The starting design is a nanobody set against the co-chaperone DjlA N-terminal domain-containing protein from Planctomycetota. Every structure and outcome here is a computational prediction, with no assay behind it.

Target: MPQFRAMMERMLADGQIDAQEVEELRAFLYADGKIDRKEAEFLLELHRRIERVTPAFERFFYQAIKSHILTDGAIDREEVTWLRSMILADGKVDEREKKLLRELKGEAKAISPEFDQLYAECILA

Starting nanobody: QVQLQESGGGSVQAGGSLRLSCVASGSIRRVFIMDWYRQAPGKQRELVAGIFSAGLTKYGDFVKGRFTISRDNAKNTVYLQMDSLKPEDTAVYYCAAIIKDLGGDSGDYWGHGTQVTVSS

Modelled complex:
């Protein structure tokens, strides 16, 4: 059952997600208090499909990705692998992704060497 | 298991009113949206109205203020008040919803439909 395709179709009718729709999405995804990997990947796909990214959706998106990565306070090798695939999907790193990396570095309780390497690659580029 | 059950369909004269109800039951943690769709013979299914859990509503263009969707969150029930009915509103009306179940999985659920017939 394509559990997230139907959600995308119902949300993207006008090509954007406004602040009220962001609050609907927040309430639904955080019903258990956290976002799992499938929901994080849904948000990635939703972000790719939005024609006009609203400030409300952008803030929610990056907050949700950060909270997912920091679920247990540590950024281990598995999280770095996923984060690398997300950030470098198109071969470029934009300023919002750099901001995400700076926040992760400052907020994680434990950081792996793999994260430090990703950070250097993205920030120095 | 999650189920949707429609009720309130029937026959009315043009200009009349009907109120449809749909109850979501089963292992429900959270409802994202509840919708009404309709399908007339030989036509494609089309959105009539939808309502998100916090009250944001969407309507199909043909509705033009004649129908009102509302929701009772405590009962996981959505209502469609249909006023000023026209023969072209004759269709099977389906309830649909996106629901996160108690296991945390999201699903797209559909009812069996209820017939609305509007005579001239």
């Amino acid at each position: 059952m394509p559990q997230f395709r139907a959600m995308m179709e119902r949300m993207l009718a006008d090509g954007q997600i406004d602040a009220q729709e962001v609050e609907e999405l927040r309430a639904f995804l955080y019903a258990d208090g956290k976002i799992d990997r499938k929901e994080a990947e849904f948000l990635l796909e939703l972000h790719r499909r939005i024609e006009r990214v609203t400030p409300a959706f952008e803030r929610f998106f990056y907050q949700a990705i950060k909270s997912h990565i920091l679920t247990d306070g540590a950024i281990d090798r598995e999280e770095v692998t996923w984060l690398r695939s997300m950030i470098l999907a198109d071969g470029k790193v934009d300023e919002r992704e750099k901001k995400l990396l700076r926040e992760l570095k400052g907020e994680a309780k434990a950081i792996s060497p793999e994260f430090d390497q990703l950070y250097a690659e993205c920030i120095l580029a | 298991q999650v189920q949707l059950q429609e009720s309130g369909g029937g026959s009315v004269q043009a200009g009349g009113s009907l109120r449809l109800s749909c109850v979501a039951s089963g292992s429900i943690r959270r409802v994202f949206i509840m919708d009404w769709y309709r399908q007339a013979p030989g036509k494609q299914r089309e959105l009539v109205a939808g309502i998100f859990s916090a009250g944001l509503t969407k309507y199909g263009d043909f509705v033009k203020g004649r129908f009102t969707i509302s929701r009772d969150n405590a009962k996981n029930t959505v209502y469609l008040q249909m006023d000023s009915l026209k023969p072209e509103d004759t269709a099977v009306y389906y309830c649909a919803a996106i629901i996160k179940d108690l296991g945390g999985d999201s699903g797209d659920y559909w009812g069996h439909g209820t017939q609305v017939t509007v005579s001239s």

Numbering runs sequentially along each chain, without an antibody scheme. The binder covers a mostly helical surface, with F32 of CDR1 among target M7, M11, E24, L25 and F28. CDR2 gathers around target E24, while CDR3 reaches from target A6 and R10 across F28 to E39. Each design is compared with the incumbent, the best so far.

## Design 1: F52P

Binder F52, in CDR2, rests against target E24. Proline here is expected to hurt badly. The complex cannot be modelled reliably, perhaps because proline removes the aromatic surface and constrains the loop's backbone.

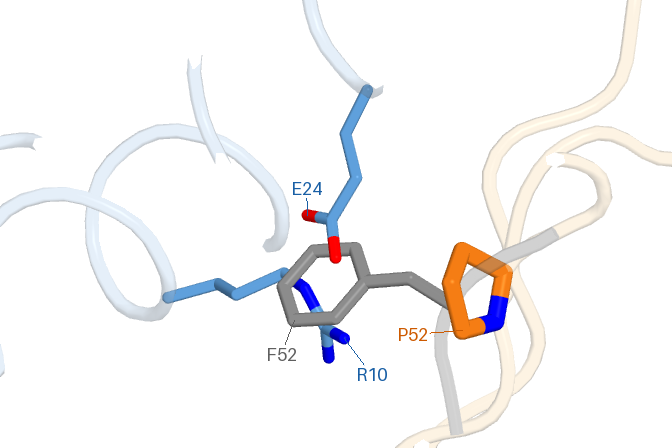
F52P near target R10 and E24, with the old side chain gray, the new one orange and target residues blue. Only one of the repeated predictions is pictured each time, with dashes for its possible hydrogen bonds; the description keeps to bonds found in a majority of the models.

## Design 2: R30H

In CDR1, R30 lies along target A27, F28 and A31. Its replacement by histidine is expected to hurt. No dependable pose emerges; a short, mostly neutral ring may substitute poorly for a long cationic chain.

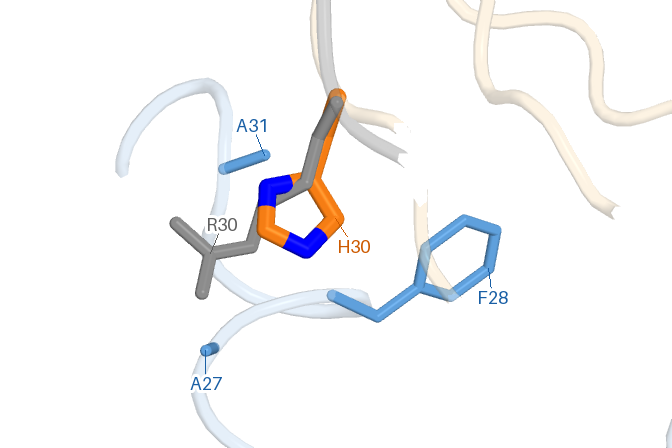
R30H with target A27, F28 and A31.

## Design 3: A54L

A54 of CDR2 meets the target only through a backbone hydrogen bond to E24. Leucine is expected to help greatly, and this design becomes the incumbent. L54 keeps that bond and lies against target E23, E24 and A27. Binder G55 and L56 add backbone bonds to E24, though S53 loses its side-chain bond. The leucine probably covers exposed helix surface and settles the loop around the glutamate.

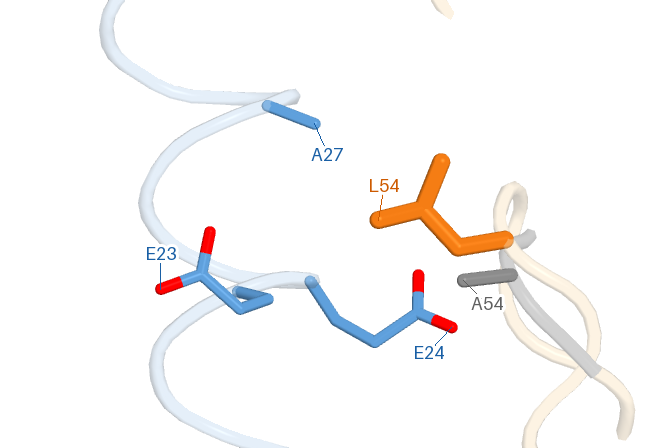
A54L with target E23, E24 and A27.

## Design 4: F32Y and L54N

Binder F32 sits in the largely nonpolar patch around target M7 and F28, and L54 covers target E23, E24 and A27. Together these replacements are expected to hurt severely. The resulting pose is uncertain. Both add polarity at nonpolar contacts, so either could be responsible.

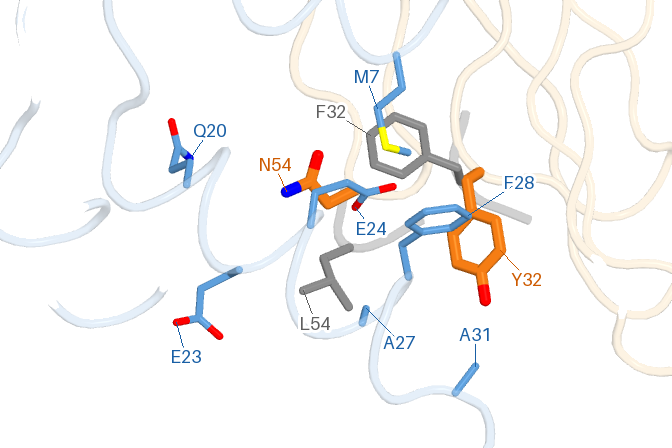
F32Y and L54N with target M7, Q20, E23, E24, A27, F28 and A31.

## Design 5: K58N

K58 in CDR2 forms a salt bridge with target E21 and a hydrogen bond to the backbone of target R10. The design with asparagine is expected to hurt binding. N58 still bonds to R10, but the salt bridge is gone, suggesting that the positive charge matters.

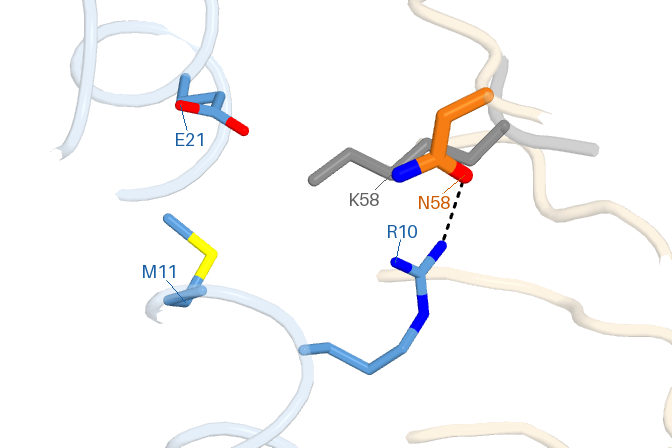
K58N with target R10, M11 and E21.

## Design 6: G55I and I98K

The backbone of binder G55 bonds to target E24, while I98 in CDR3 touches target A6 and M7. This pair is expected to hurt a great deal. No trustworthy pose results. Isoleucine may strain the CDR2 turn, or lysine may bury a charge near target R10.

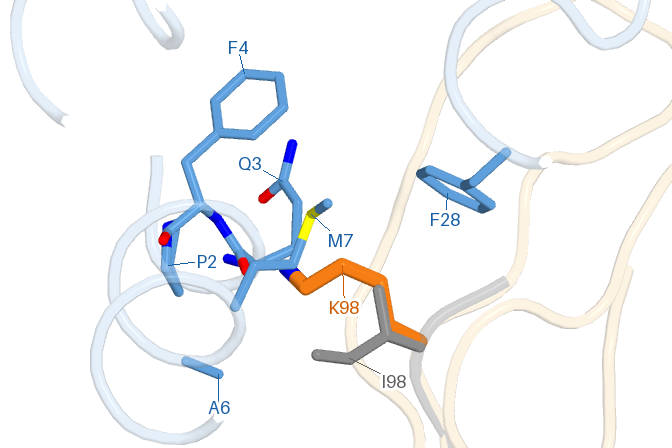
I98K, laid onto the earlier design's pose, with target P2, Q3, F4, A6, M7 and F28.

## Design 7: F32L

Binder F32 contacts target M7, M11, E24, L25 and F28. Leucine is expected to make little difference, so the incumbent stays. L32 retains M7, E24 and F28, while binder F52 picks up M11 and I98 gains R10 and F28. Neighbors apparently compensate for the smaller hydrophobe.

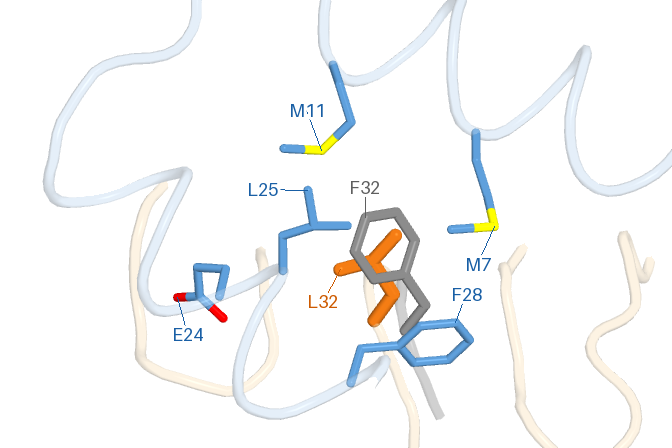
F32L with target M7, M11, E24, L25 and F28.

## Design 8: S106Q

S106 in CDR3 touches target Q3 and F28, with a backbone hydrogen bond to Q3. Glutamine is expected to help, and it is carried forward. Q106 keeps the bond and the F28 contact and extends to target F4, so added reach is a plausible reason. Elsewhere, binder R30 gains a salt bridge with target D32, while K58 and K100 lose bonds to the target backbone.

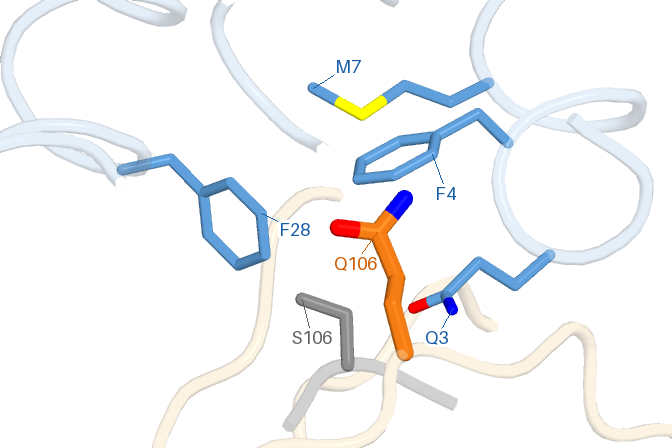
S106Q with target Q3, F4, M7 and F28.

## Design 9: Q106Y and D108E

Binder Q106 lies against target F4 and F28, and nearby D108 against target A6. The combination is expected to help and becomes the incumbent. Y106 spans target Q3, F4, M7, F28 and E39, keeping the backbone bond to Q3 and adding a hydrogen bond to E39. E108 stays on A6, and binder G104 and D105 now engage target K38. The contacts point toward the tyrosine, though this design cannot separate the replacements.

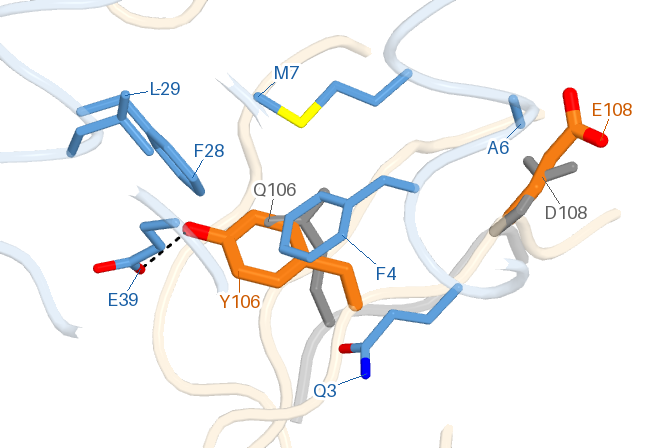
Q106Y and D108E with target Q3, F4, A6, M7, F28, L29 and E39.

## Design 10: Y106L

Binder Y106 fills the space between target F4, M7 and F28 and bonds to Q3 and E39. Swapping in leucine is expected to hurt. L106 touches target F4, F28, E39 and F42 but makes neither hydrogen bond, and binder F32 loses target M7 and M11. Hydrophobicity alone seems insufficient here.

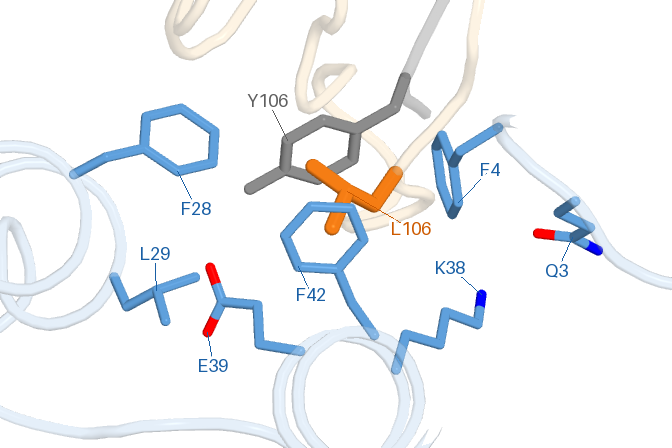
Y106L with target Q3, F4, F28, L29, K38, E39 and F42.

## Design 11: R30G and Y106N

Binder R30 touches target F28 and A31 and pairs with D32, while Y106 stretches from target Q3 to E39. Shortening both is expected to hurt. G30 only grazes F28, N106 keeps just Q3 and F28, and CDR3 releases target K38. Either loss could explain the result.

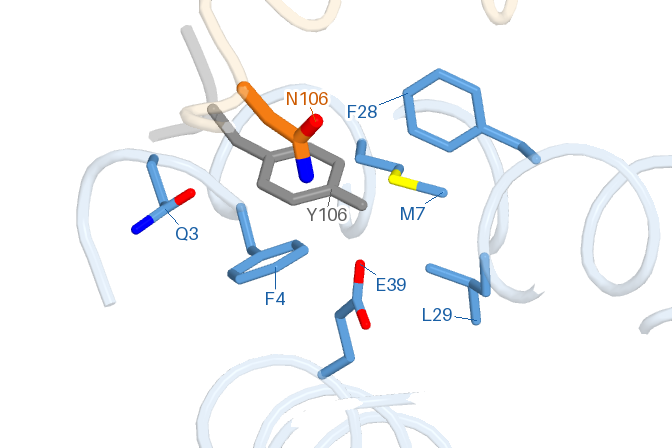
Y106N with target Q3, F4, M7, F28, L29 and E39.

## Design 12: Y106G

This replacement removes the binder ring lying against target F4, M7 and F28. It is expected to hurt heavily. G106 hardly reaches target Q3 and the pose shifts, with binder R30 losing target F28 and D32. The tyrosine likely helps position the whole nanobody.

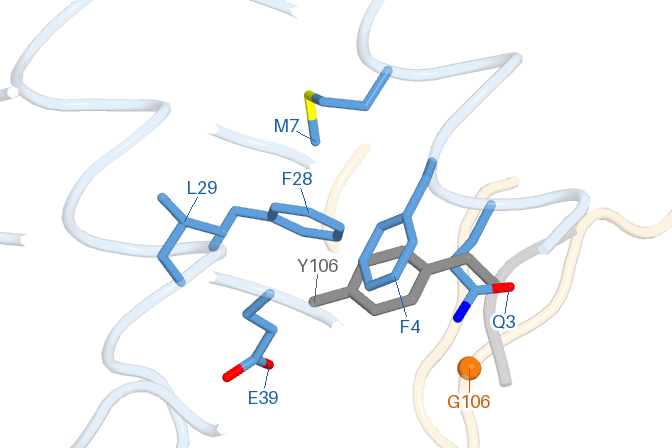
Y106G with target Q3, F4, M7, F28, L29 and E39.

## Design 13: R29K

R29 in CDR1 makes a salt bridge with target D32. With lysine, binding is expected to stay about level, and the incumbent stands. K29 forms the same bridge, so either cation appears to serve.

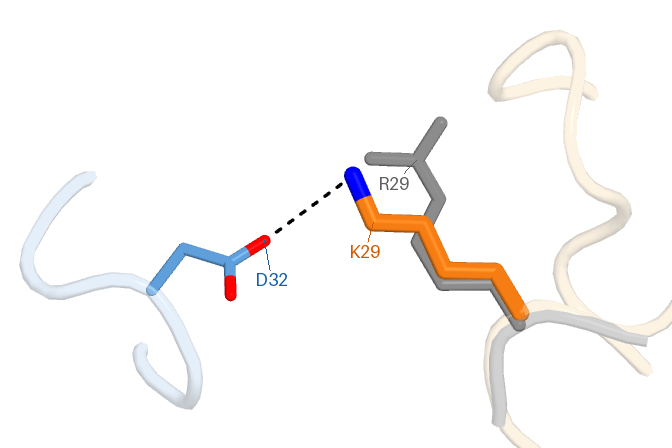
R29K with target D32.

## Design 14: G107L

G107 in CDR3 just brushes target Q3. A leucine there is expected to hurt. It adds no real contact, while binder Y106 loses its backbone bond to Q3 and G104 its bond to target K38. Glycine may permit the loop shape that those bonds need.

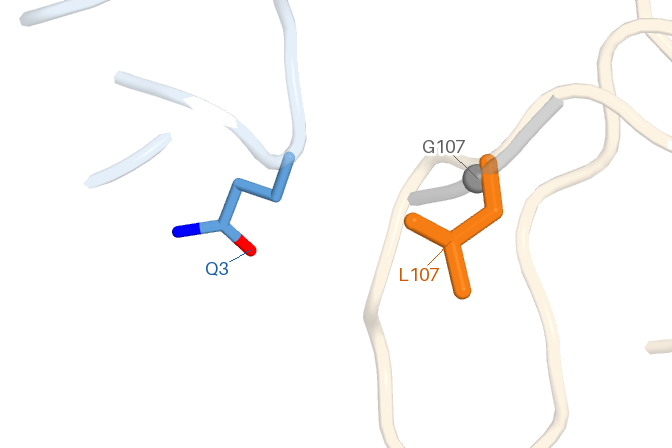
G107L with target Q3.

## Design 15: R30K and S53L

Binder R30 contacts target F28, A31 and D32, and S53 bonds to target E24 through both backbone and side chain. The pair is expected to be roughly neutral and is not kept. K30 retains only F28, while L53 trades the side-chain bond for contact with target A27 and F28. Gains and losses may cancel.

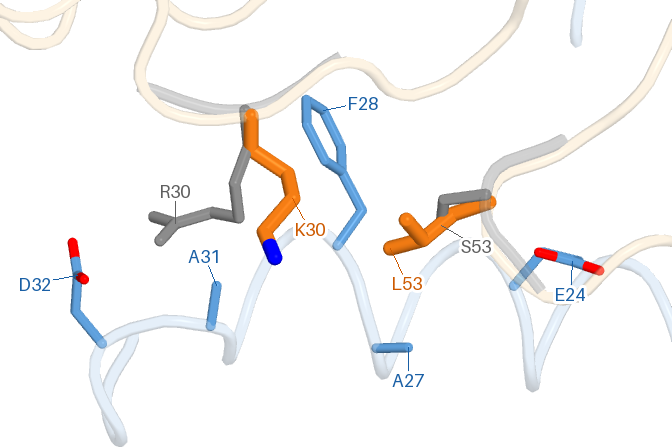
S53L and R30K with target E24, A27, F28, A31 and D32.

## Design 16: K58A and I98M

Binder K58 now forms salt bridges with target D14 and E21, and I98 touches target A6, M7 and R10. Replacing both is expected to hurt. A58 loses the bridges, M98 moves to target F4, M7 and F28, and binder F32 leaves M7 and M11. The lost charge echoes K58N, but methionine may contribute.

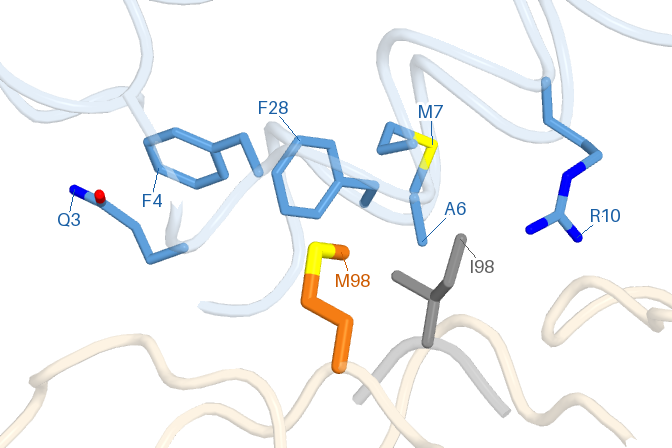
I98M with target Q3, F4, A6, M7, R10 and F28.

## Design 17: E108L

Binder E108 rests on target A6. Leucine is expected to leave binding much the same, and the incumbent remains. L108 keeps that contact, although binder R29 loses its bridge to target D32. The acid seems dispensable, which supports tyrosine as the main source of the gain in design 9.

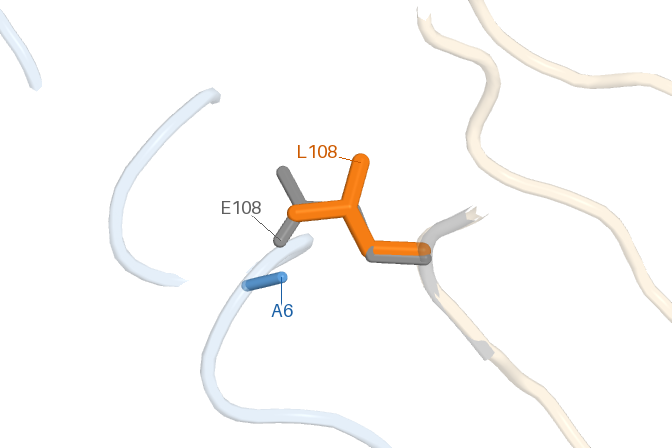
E108L with target A6.

## Design 18: F52Y and Y106F

Binder F52 touches target M11 and E24, while Y106 hydrogen-bonds to target Q3 and E39. Adding a hydroxyl to one ring and removing it from the other is expected to hurt. Y52 bonds to target E21 but leaves M11. F106 keeps most of its packing but neither hydrogen bond. Either replacement could be the cause.

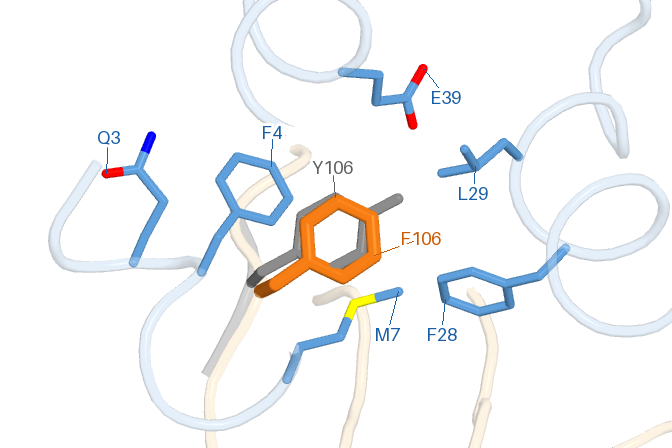
Y106F with target Q3, F4, M7, F28, L29 and E39.

## The resulting nanobody

The best overall is design 9, which carries A54L, S106Y and D108E. It has a confidently modelled interface and is predicted to bind far better than the start.

Final nanobody: QVQLQESGGGSVQAGGSLRLSCVASGSIRRVFIMDWYRQAPGKQRELVAGIFSLGLTKYGDFVKGRFTISRDNAKNTVYLQMDSLKPEDTAVYYCAAIIKDLGGDYGEYWGHGTQVTVSS

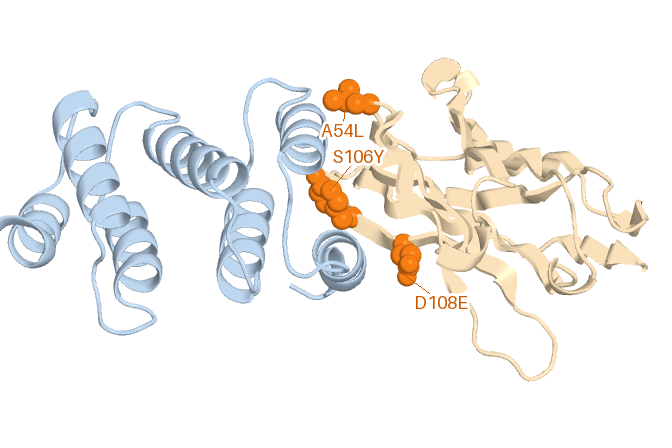
The final complex, with the target pale blue, the binder pale orange and side chains that differ from the start as orange spheres.

## What this target wants

The predictions favor nonpolar coverage of the target's helices, edged with polar bonds. Binder position 106 does best with tyrosine, whose ring lies against target F4, M7 and F28 while its hydroxyl can reach E39. Leucine at binder 54 covers target E24 and A27, with the CDR2 backbone bonding to E24. Binder 32 accepts phenylalanine or leucine, and F52 and I98 supply further nonpolar contact.

Around that core, the models favor lysine at binder 58, facing target D14 and E21, and long cationic side chains at 29 and 30, near target D32. Binder 108 tolerates glutamate or leucine.

The predictions argue against proline at binder 52, histidine at 30, asparagine at 58, leucine or glycine at 106, and bulk at 107. Polar replacements at 32, 54 and 98 and isoleucine at 55 also look risky, though they appear only in pairs.